Target, a plasmid stabilization system protein from Campylobacterota: MVYNIQYDPKALKQLKKLDKSIALLILDGIEEFASNPVLTKIKKLKTPFDGAYRLRICDYRVVFYQEDNLMLISKIAHRKDVYI

Starting nanobody, numbered sequentially rather than by an antibody scheme: DVQLVESGGGLVQPGGSLRLSCAASESGFAYKAMAWYRQGPGEQRELVAVIYVAGIIIYADSVKGRFTISRDNAKNMVYLLMSNLRPEDTAVYYCNRRDREPWGQGTQVTVSS

Computed backbone of the complex, before any changes:
Amino acid sequence: MVYNIQYDPKALKQLKKLDKSIALLILDGIEEFASNPVLTKIKKLKTPFDGAYRLRICDYRVVFYQEDNLMLISKIAHRKDVYI
Amino acid sequence: DVQLVESGGGLVQPGGSLRLSCAASESGFAYKAMAWYRQGPGEQRELVAVIYVAGIIIYADSVKGRFTISRDNAKNMVYLLMSNLRPEDTAVYYCNRRDREPWGQGTQVTVSS
């Protein structure tokens, strides 16, 4: 299954603050997952992020929601800055 | 099985412009991030620009504001419009799906007065 990706403006802002090499790594990882979803790479989140998933890319975490074929990226942060 | 053919290079004066093209033969092209790389004499291949499926574009600092990457998924084409060219842009330019084998032969861009 191939997801269509959309980025929440907050997630885009977070991405733009990262070093270019890290941003490339995260973008590559998000698009790889969207084109070939492997469920062992994600974790379903609980309260207060009910309905969201977390994808790990190195020391970073990507929080996203999915509905039908849409993958909405809501947060991108270093693992130490993410409450999950 | 994947073939990437770069074209559009040539000799150009400083300040000039060129448009590079990359033709891909692989089906499913529309679902892959595509990039331009370059390799100057005696240098390692370096990333120039990336265009992601979702439309996000990343440029190397050395070309930001002067180069524009774009894609036409219906034609399986990736483009690099180069403006205000400098001698340091002289290199063989390659398109690729983010540093993956195989590489094409590339297209030579030479910026010289």
């Amino acid at each position: 299954m191939v997801y269509n990706i959309q980025y929440d403006p907050k997630a885009l802002k977070q991405l733009k603050k990262l070093d270019k090499s890290i941003a490339l790594l995260i973008l590559d990882g998000i698009e790889e997952f969207a084109s070939n979803p492997v469920l062992t790479k994600i974790k379903k989140l609980k309260t207060p992020f009910d309905g969201a998933y977390r994808l790990r890319i190195c020391d970073y975490r990507v929080v996203f929601y999915q509905e039908d074929n849409l993958m909405l990226i809501s947060k991108i942060a270093h693992r130490k800055d993410v409450y999950i | 099985d994947v073939q990437l053919v770069e074209s559009g290079g040539g000799l150009v004066q400083p300040g000039g412009s060129l448009r590079l093209s990359c033709a891909a033969s692989e089906s499913g092209f529309a679902y892959k991030a595509m990039a331009w790389y370059r390799q100057g004499p005696g240098e390692q291949r370096e990333l120039v620009a990336v265009i992601y499926v979702a439309g996000i574009i990343i440029y190397a600092d050395s070309v930001k504001g002067r180069f524009t990457i774009s894609r036409d998924n219906a034609k399986n084409m990736v483009y690099l419009l180069m403006s205000n060219l400098r001698p340091e842009d002289t290199a063989v330019y390659y398109c690729n799906r983010r540093d993956r084998e195989p590489w094409g032969q590339g297209t030579q861009v030479t910026v010289s007065s």

The site centers on a helical face of the target, where L24 and L27 form a hydrophobic patch flanked by K20, D28 and E31. Nearby lie the target's L12 and A23, and I5 and Y7 on a strand. The nanobody meets this surface mainly through CDR2, with salt bridges from its framework D61 to target K20 and its CDR3 R98 to target D28. All structures and binding outcomes here are predictions, with no measured affinities behind them.

Each variant is compared with the template, the best design up to that point. Substitutions are always in the nanobody, and the residues they contact are the target's.

Q: In CDR2, V53 rests against the target's E31 and hydrogen-bonds to it through the backbone, while I56 contacts Y7, L12 and L27. What does V53→T/I56→V do?

A: Predicted binding is improved, and this variant becomes the template. T53 keeps valine's contacts and adds a hydrogen bond to E31. V56 holds Y7 and L27 but leaves L12, and the nanobody's A54 loses its backbone bond to E31. A hydroxyl plausibly suits the carboxylate better than a methyl does, though the two substitutions cannot be credited separately.

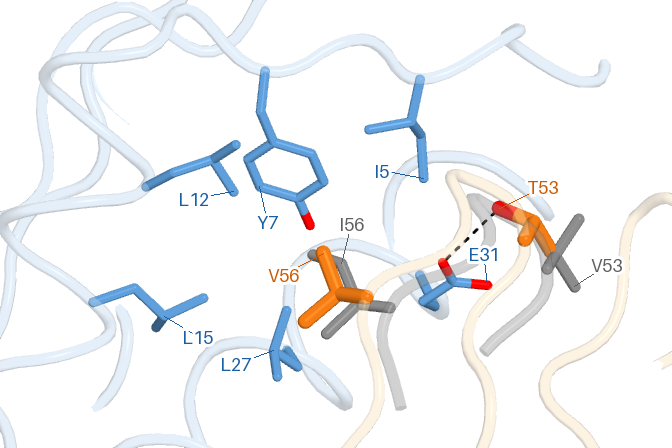
V53→T/I56→V near target Y7, L12, L27 and E31, with old side chains gray, new ones orange and target residues blue. Throughout, dashed lines are the polar contacts of just the one model drawn; the text goes by what most predictions agree on, which may be fewer bonds.

Q: T53 now bonds to the target's E31 through both side chain and backbone. How does T53→L fare?

A: It ranks far worse. L53 retains only the backbone bond, and a contact gained between the nanobody's V50 and target L24 does not compensate. A larger, nonpolar side chain seems a poor neighbor for this glutamate.

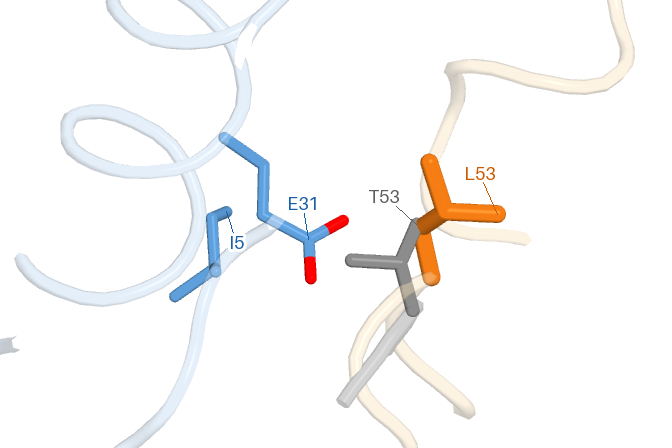
T53→L beside target I5 and E31.

Q: Y52 in CDR2 lies across the target's L24, L27, D28 and E31 and hydrogen-bonds to D28, which also pairs with R98. What follows from Y52→P/R98→F?

A: The pair is predicted to destabilize the complex greatly, and no reliable binding arrangement emerges. Neither new side chain can hydrogen-bond to D28, and proline may also distort the loop. Either could be responsible.

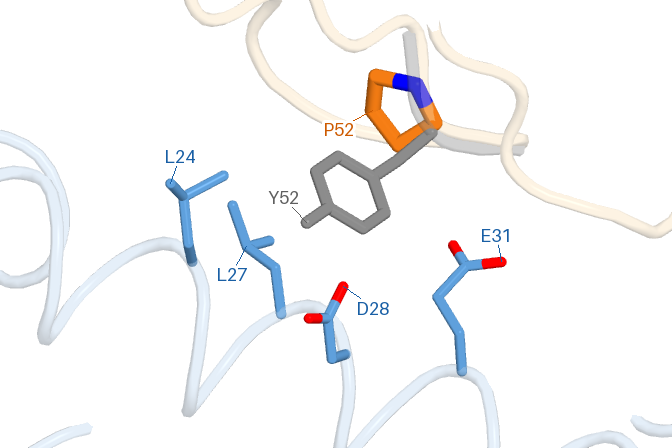
Y52→P, laid onto the template's pose, with target L24, L27, D28 and E31.

Q: The backbone of Y59 in CDR2 bonds to target K20, and R98 forms its salt bridge with D28. What about Y59→D/R98→H?

A: Predicted binding is essentially unchanged, so the template stays. D59 keeps the backbone bond and adds a salt bridge to K20, while H98 makes a hydrogen bond to D28 in place of the ion pair. A gain at one end of the patch may offset a loss at the other.

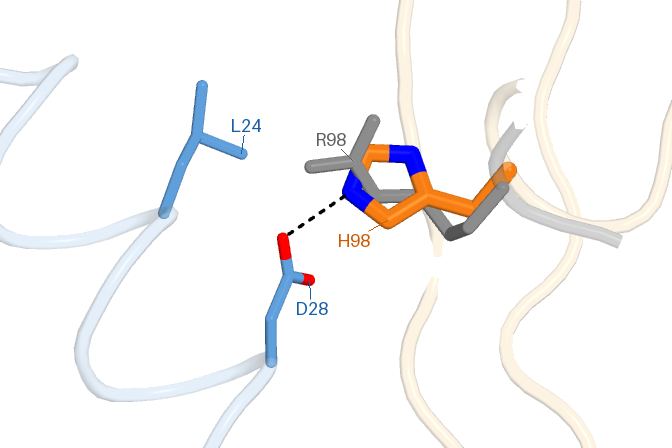
R98→H beside target L24 and D28.

Q: The nanobody's Y31, in CDR1, touches the target's V2, and Y52 spans the helical face. What is the effect of Y31→V/Y52→N?

A: The predicted effect is strongly negative, and the nanobody cannot be placed with confidence. Asparagine can form hydrogen bonds but lacks a ring to cover L24 and L27. That is a likely cause, although the CDR1 substitution may contribute.

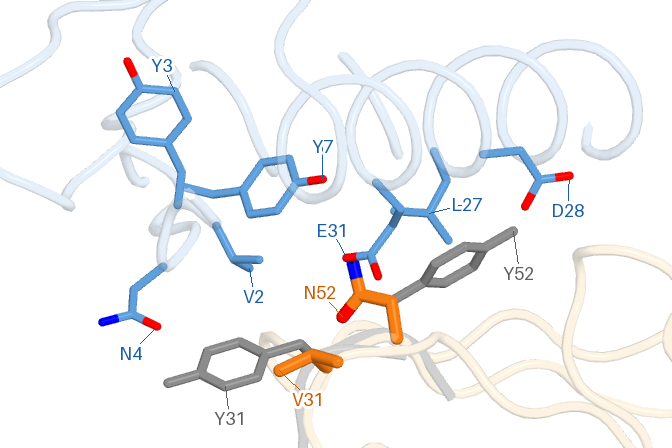
Y31→V/Y52→N with target V2, Y7, L27, D28 and E31.

Q: V56 sits against the target's Y7 and L27. How does the complex respond to V56→Y?

A: This variant ranks much worse. The nanobody shifts, and Y56 lies against K20, A23, L24 and L27. Its A33 gains a backbone bond to target E31, but T53 loses its bonds there and framework L47 leaves L24. The ring appears too large for valine's niche, displacing the rest of the interface.

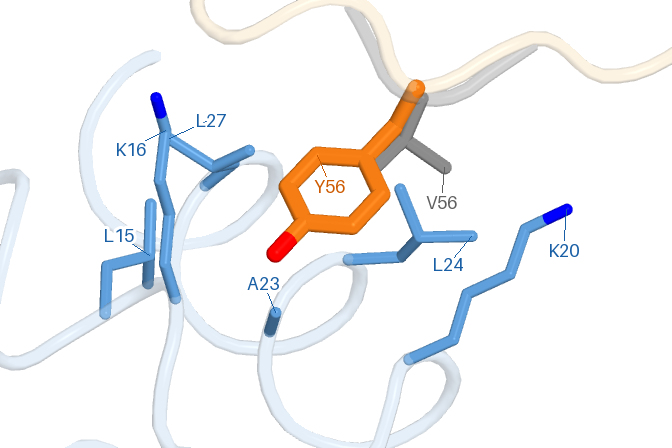
V56→Y, with the old binder laid onto the new pose, near target K20, A23, L24 and L27.

Q: Y52 touches both the target's leucines and its acidic D28 and E31. What happens with Y52→K?

A: Predicted binding is sharply reduced, with no dependable pose. Since this substitution stands alone, it shows that the tyrosine matters. A positive charge near the two acids apparently cannot replace a flat ring over the leucines and a hydroxyl at D28.

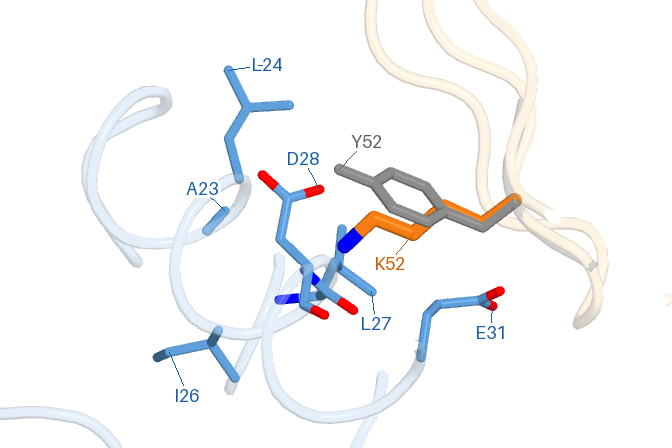
Y52→K, laid onto the template's pose, with target L24, L27, D28 and E31.

Q: A33 in CDR1 only grazes the target's E31, while Y52 covers the middle of the site. Where does A33→K/Y52→N rank?

A: It ranks far worse, and its placement is uncertain. Whatever attraction K33 might offer E31, it does not rescue the variant. Asparagine at 52 has now accompanied a large loss with different partners, which points toward the missing tyrosine.

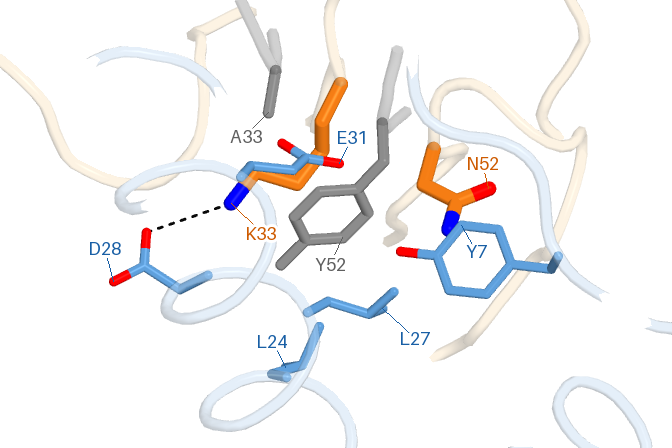
A33→K/Y52→N near target L24, L27, D28 and E31.

Q: Next to Y52 on the helix, I58 of CDR2 contacts the target's K20, L24 and L27. What comes of Y52→G/I58→M?

A: The predicted effect is large and negative. G52 merely brushes E31, and M58 trades the leucines for K16 and A23 while staying on K20. Elsewhere, nanobody L47 moves from L24 to K20, and Y59 loses its backbone bond. Despite some new contacts, the leucine patch is largely uncovered, which probably explains the loss.

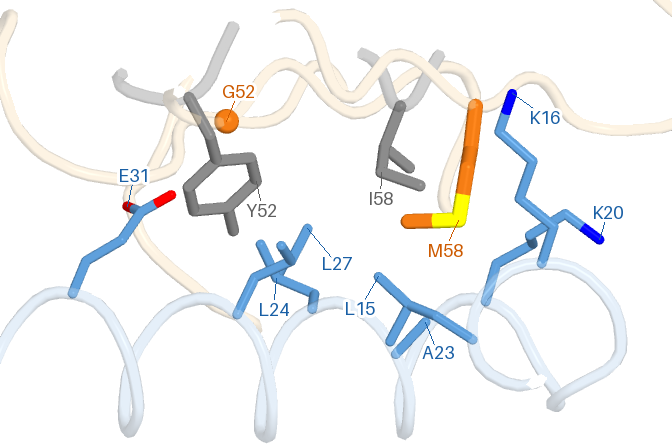
Y52→G/I58→M with target K16, K20, A23, L24, L27 and E31.

Q: The nanobody's Y31 leans on target V2, and E101 in CDR3 has no lasting contact with the target. What does Y31→D/E101→T bring?

A: The pair is predicted to stabilize the complex, and both substitutions enter the template. D31 rests against the target's M1 and hydrogen-bonds to its backbone, while T101 stays out of contact. A carboxylate may suit the exposed backbone at the start of the chain, but an indirect contribution from T101 cannot be excluded.

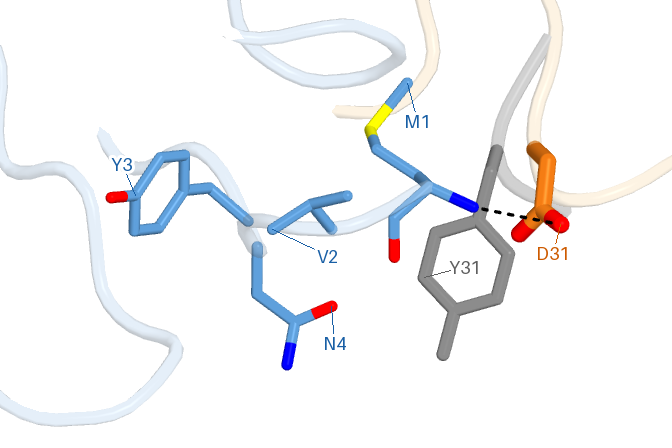
Y31→D beside target M1, V2, Y3 and N4.

Q: R100, also in CDR3, makes no persistent contact with the target. Does R100→G matter?

A: Predicted binding is improved, and G100 is carried forward. The glycine makes no steady contact either, so the contacts do not explain the gain. Altered loop conformation or charge is a possibility.

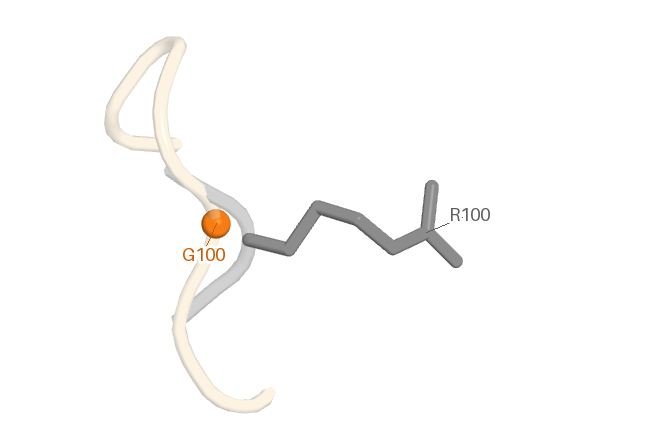
R100→G, with no target residue close enough to be drawn.

Q: Y52 bonds to the target's D28, and both it and I58 cover L24 and L27. How does Y52→F/I58→V compare?

A: It ranks worse. F52 preserves the ring's packing but has no hydroxyl for D28, and V58 no longer reaches L27. The nanobody's L47 also leaves L24, and R98 stops packing against D28. These small trims seem to loosen the interface, though their shares are unknown.

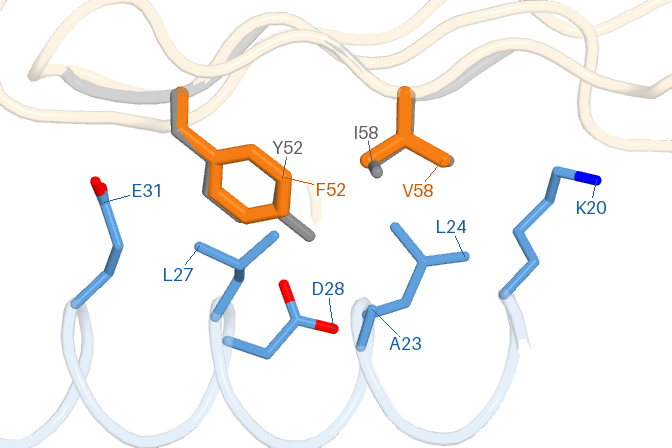
Y52→F/I58→V with target K20, L24, L27, D28 and E31.

Q: Y52 occupies the helical face, and T53 bonds to target E31 while also touching M1. What results from Y52→H/T53→I?

A: Predicted binding is greatly reduced, and no convincing pose is found. Histidine offers a smaller, more polar ring, and isoleucine, like leucine earlier, lacks a hydroxyl for E31. Both changes are plausible causes.

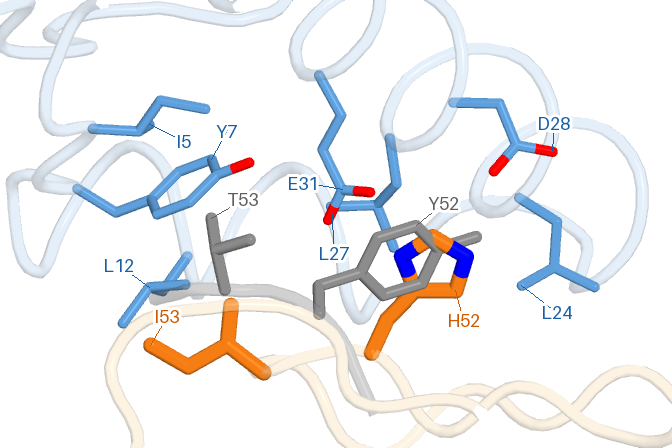
Y52→H/T53→I near target I5, L24, L27, D28 and E31.

Q: I58 lies against the target's K20, L24 and L27. What does I58→N do by itself?

A: It is predicted to destabilize the complex severely, leaving the binding mode unresolved. Asparagine is not much smaller than isoleucine, but its amide would find no partners on the leucines. This position appears to need a hydrophobic side chain.

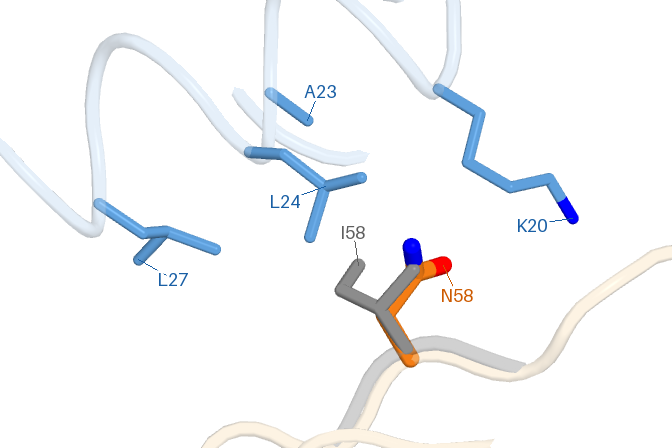
I58→N, laid onto the template's pose, with target K20, A23, L24 and L27.

Q: V56 contacts the target's Y7 and L27, and Y59 makes its backbone bond to K20. How does V56→P/Y59→W turn out?

A: The predicted effect is strongly negative. P56 keeps valine's partners, but W59 loses the bond and scarcely reaches K20. That loss, or strain from proline in CDR2, may contribute, although the contacts alone hardly account for so large a drop.

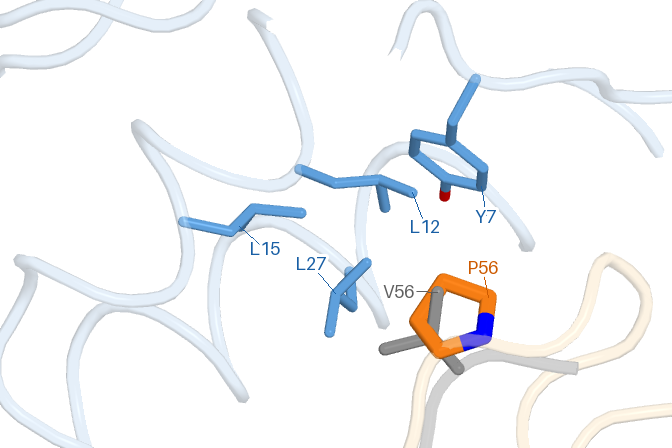
V56→P beside target Y7, L12, L15 and L27.

Q: A33 sits at the edge of the target's E31, and Y52 bonds to D28. What about A33→D/Y52→F?

A: This variant ranks far worse and yields no trustworthy pose. F52 accompanied a milder loss when paired with V58, so suspicion falls partly on D33, which would put a negative charge near E31.

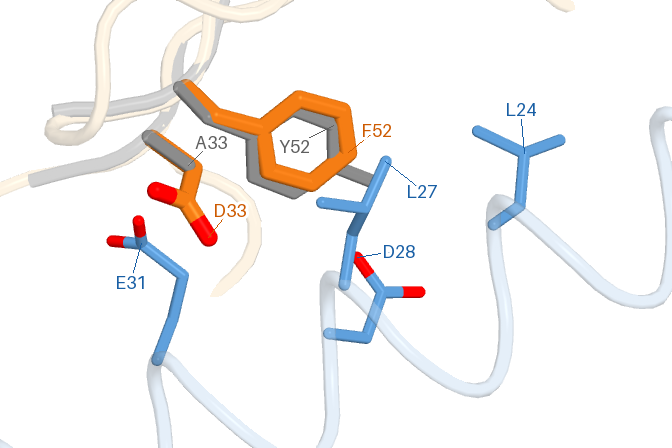
A33→D/Y52→F, laid onto the template's pose, with target L24, L27, D28 and E31.

Q: With V56 nestled against the target's Y7 and L27, what is the effect of V56→F?

A: Predicted binding is reduced. F56 keeps L27 and reaches L12, L15 and K16, but leaves Y7. The nanobody's I58 picks up A23, while Y52 loses L24 and A54 loses I5. As with tyrosine here, the ring seems to find new contacts at its neighbors' expense.

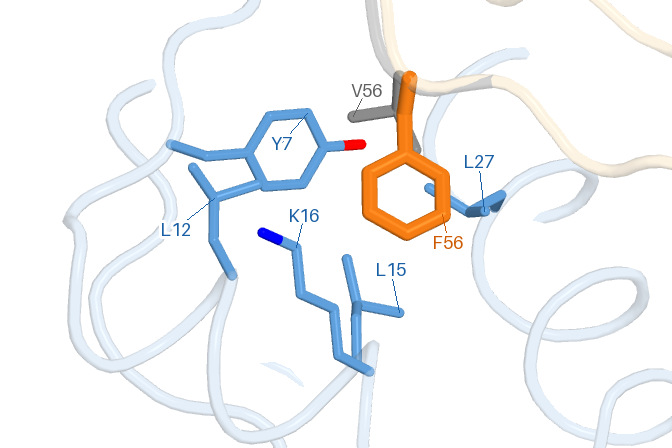
V56→F with target Y7, L12, L15, K16 and L27.

Q: T53 touches the target's M1 and bonds to E31, and Y59 holds K20 through the backbone. What happens with T53→R/Y59→L?

A: The pair is predicted to destabilize the complex greatly. R53 forms a salt bridge with E31, bonds to S35 and the backbones of Y3 and E31, and touches I5, while L59 keeps the bond to K20. However, nanobody D31 loses its bond to M1, and R98 no longer packs against D28. Arginine's bulk may disturb this corner, but the many new contacts make the loss hard to explain, and L59 may share in it.

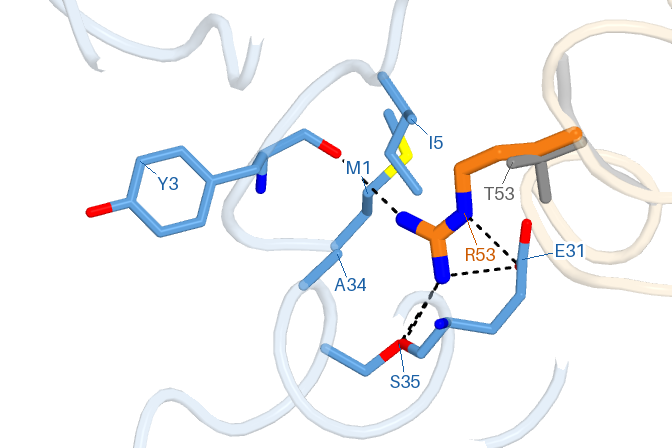
T53→R with target M1, Y3, I5, E31 and S35.

The best design overall carries Y31→D/V53→T/I56→V/R100→G/E101→T. It ranks far better than the starting nanobody, and its interface is predicted with confidence.

Final sequence: DVQLVESGGGLVQPGGSLRLSCAASESGFADKAMAWYRQGPGEQRELVAVIYTAGVIIYADSVKGRFTISRDNAKNMVYLLMSNLRPEDTAVYYCNRRDGTPWGQGTQVTVSS

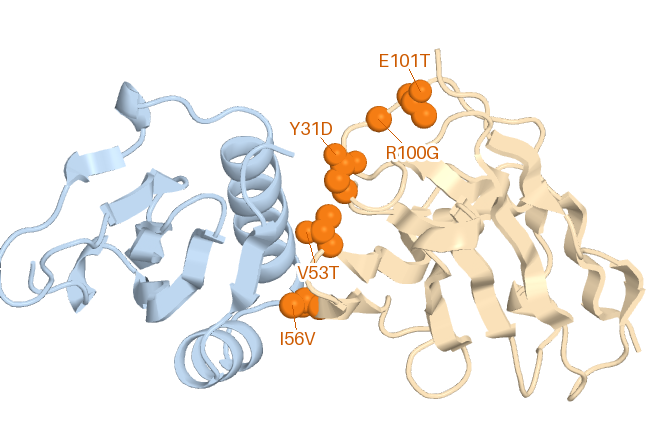
The final complex, with the target pale blue, the nanobody pale orange and the side chains that differ from the start as orange spheres.

The predictions favor a binder that covers the target's L24 and L27 with hydrophobic side chains and meets the surrounding charges with polar groups. Nanobody Y52 is central, supplying a ring for the leucines and a hydroxyl for D28, and every variant replacing it ranks worse. Position 58 favors isoleucine on the same patch, supported by L47. Position 56 favors a compact aliphatic residue against Y7 and L27, and position 53 a small hydroxyl-bearing one for target E31.

At the rim, the favored design pairs D61 and the Y59 backbone with target K20, R98 with D28, and D31 with the backbone of M1. Glycine is favored at 100 for reasons the contacts do not reveal. The predictions argue against aromatic rings at 56, a polar residue at 58, larger side chains at 53 and, less certainly, an acid at 33. Extra contacts are no sure gain when they disturb those already in place.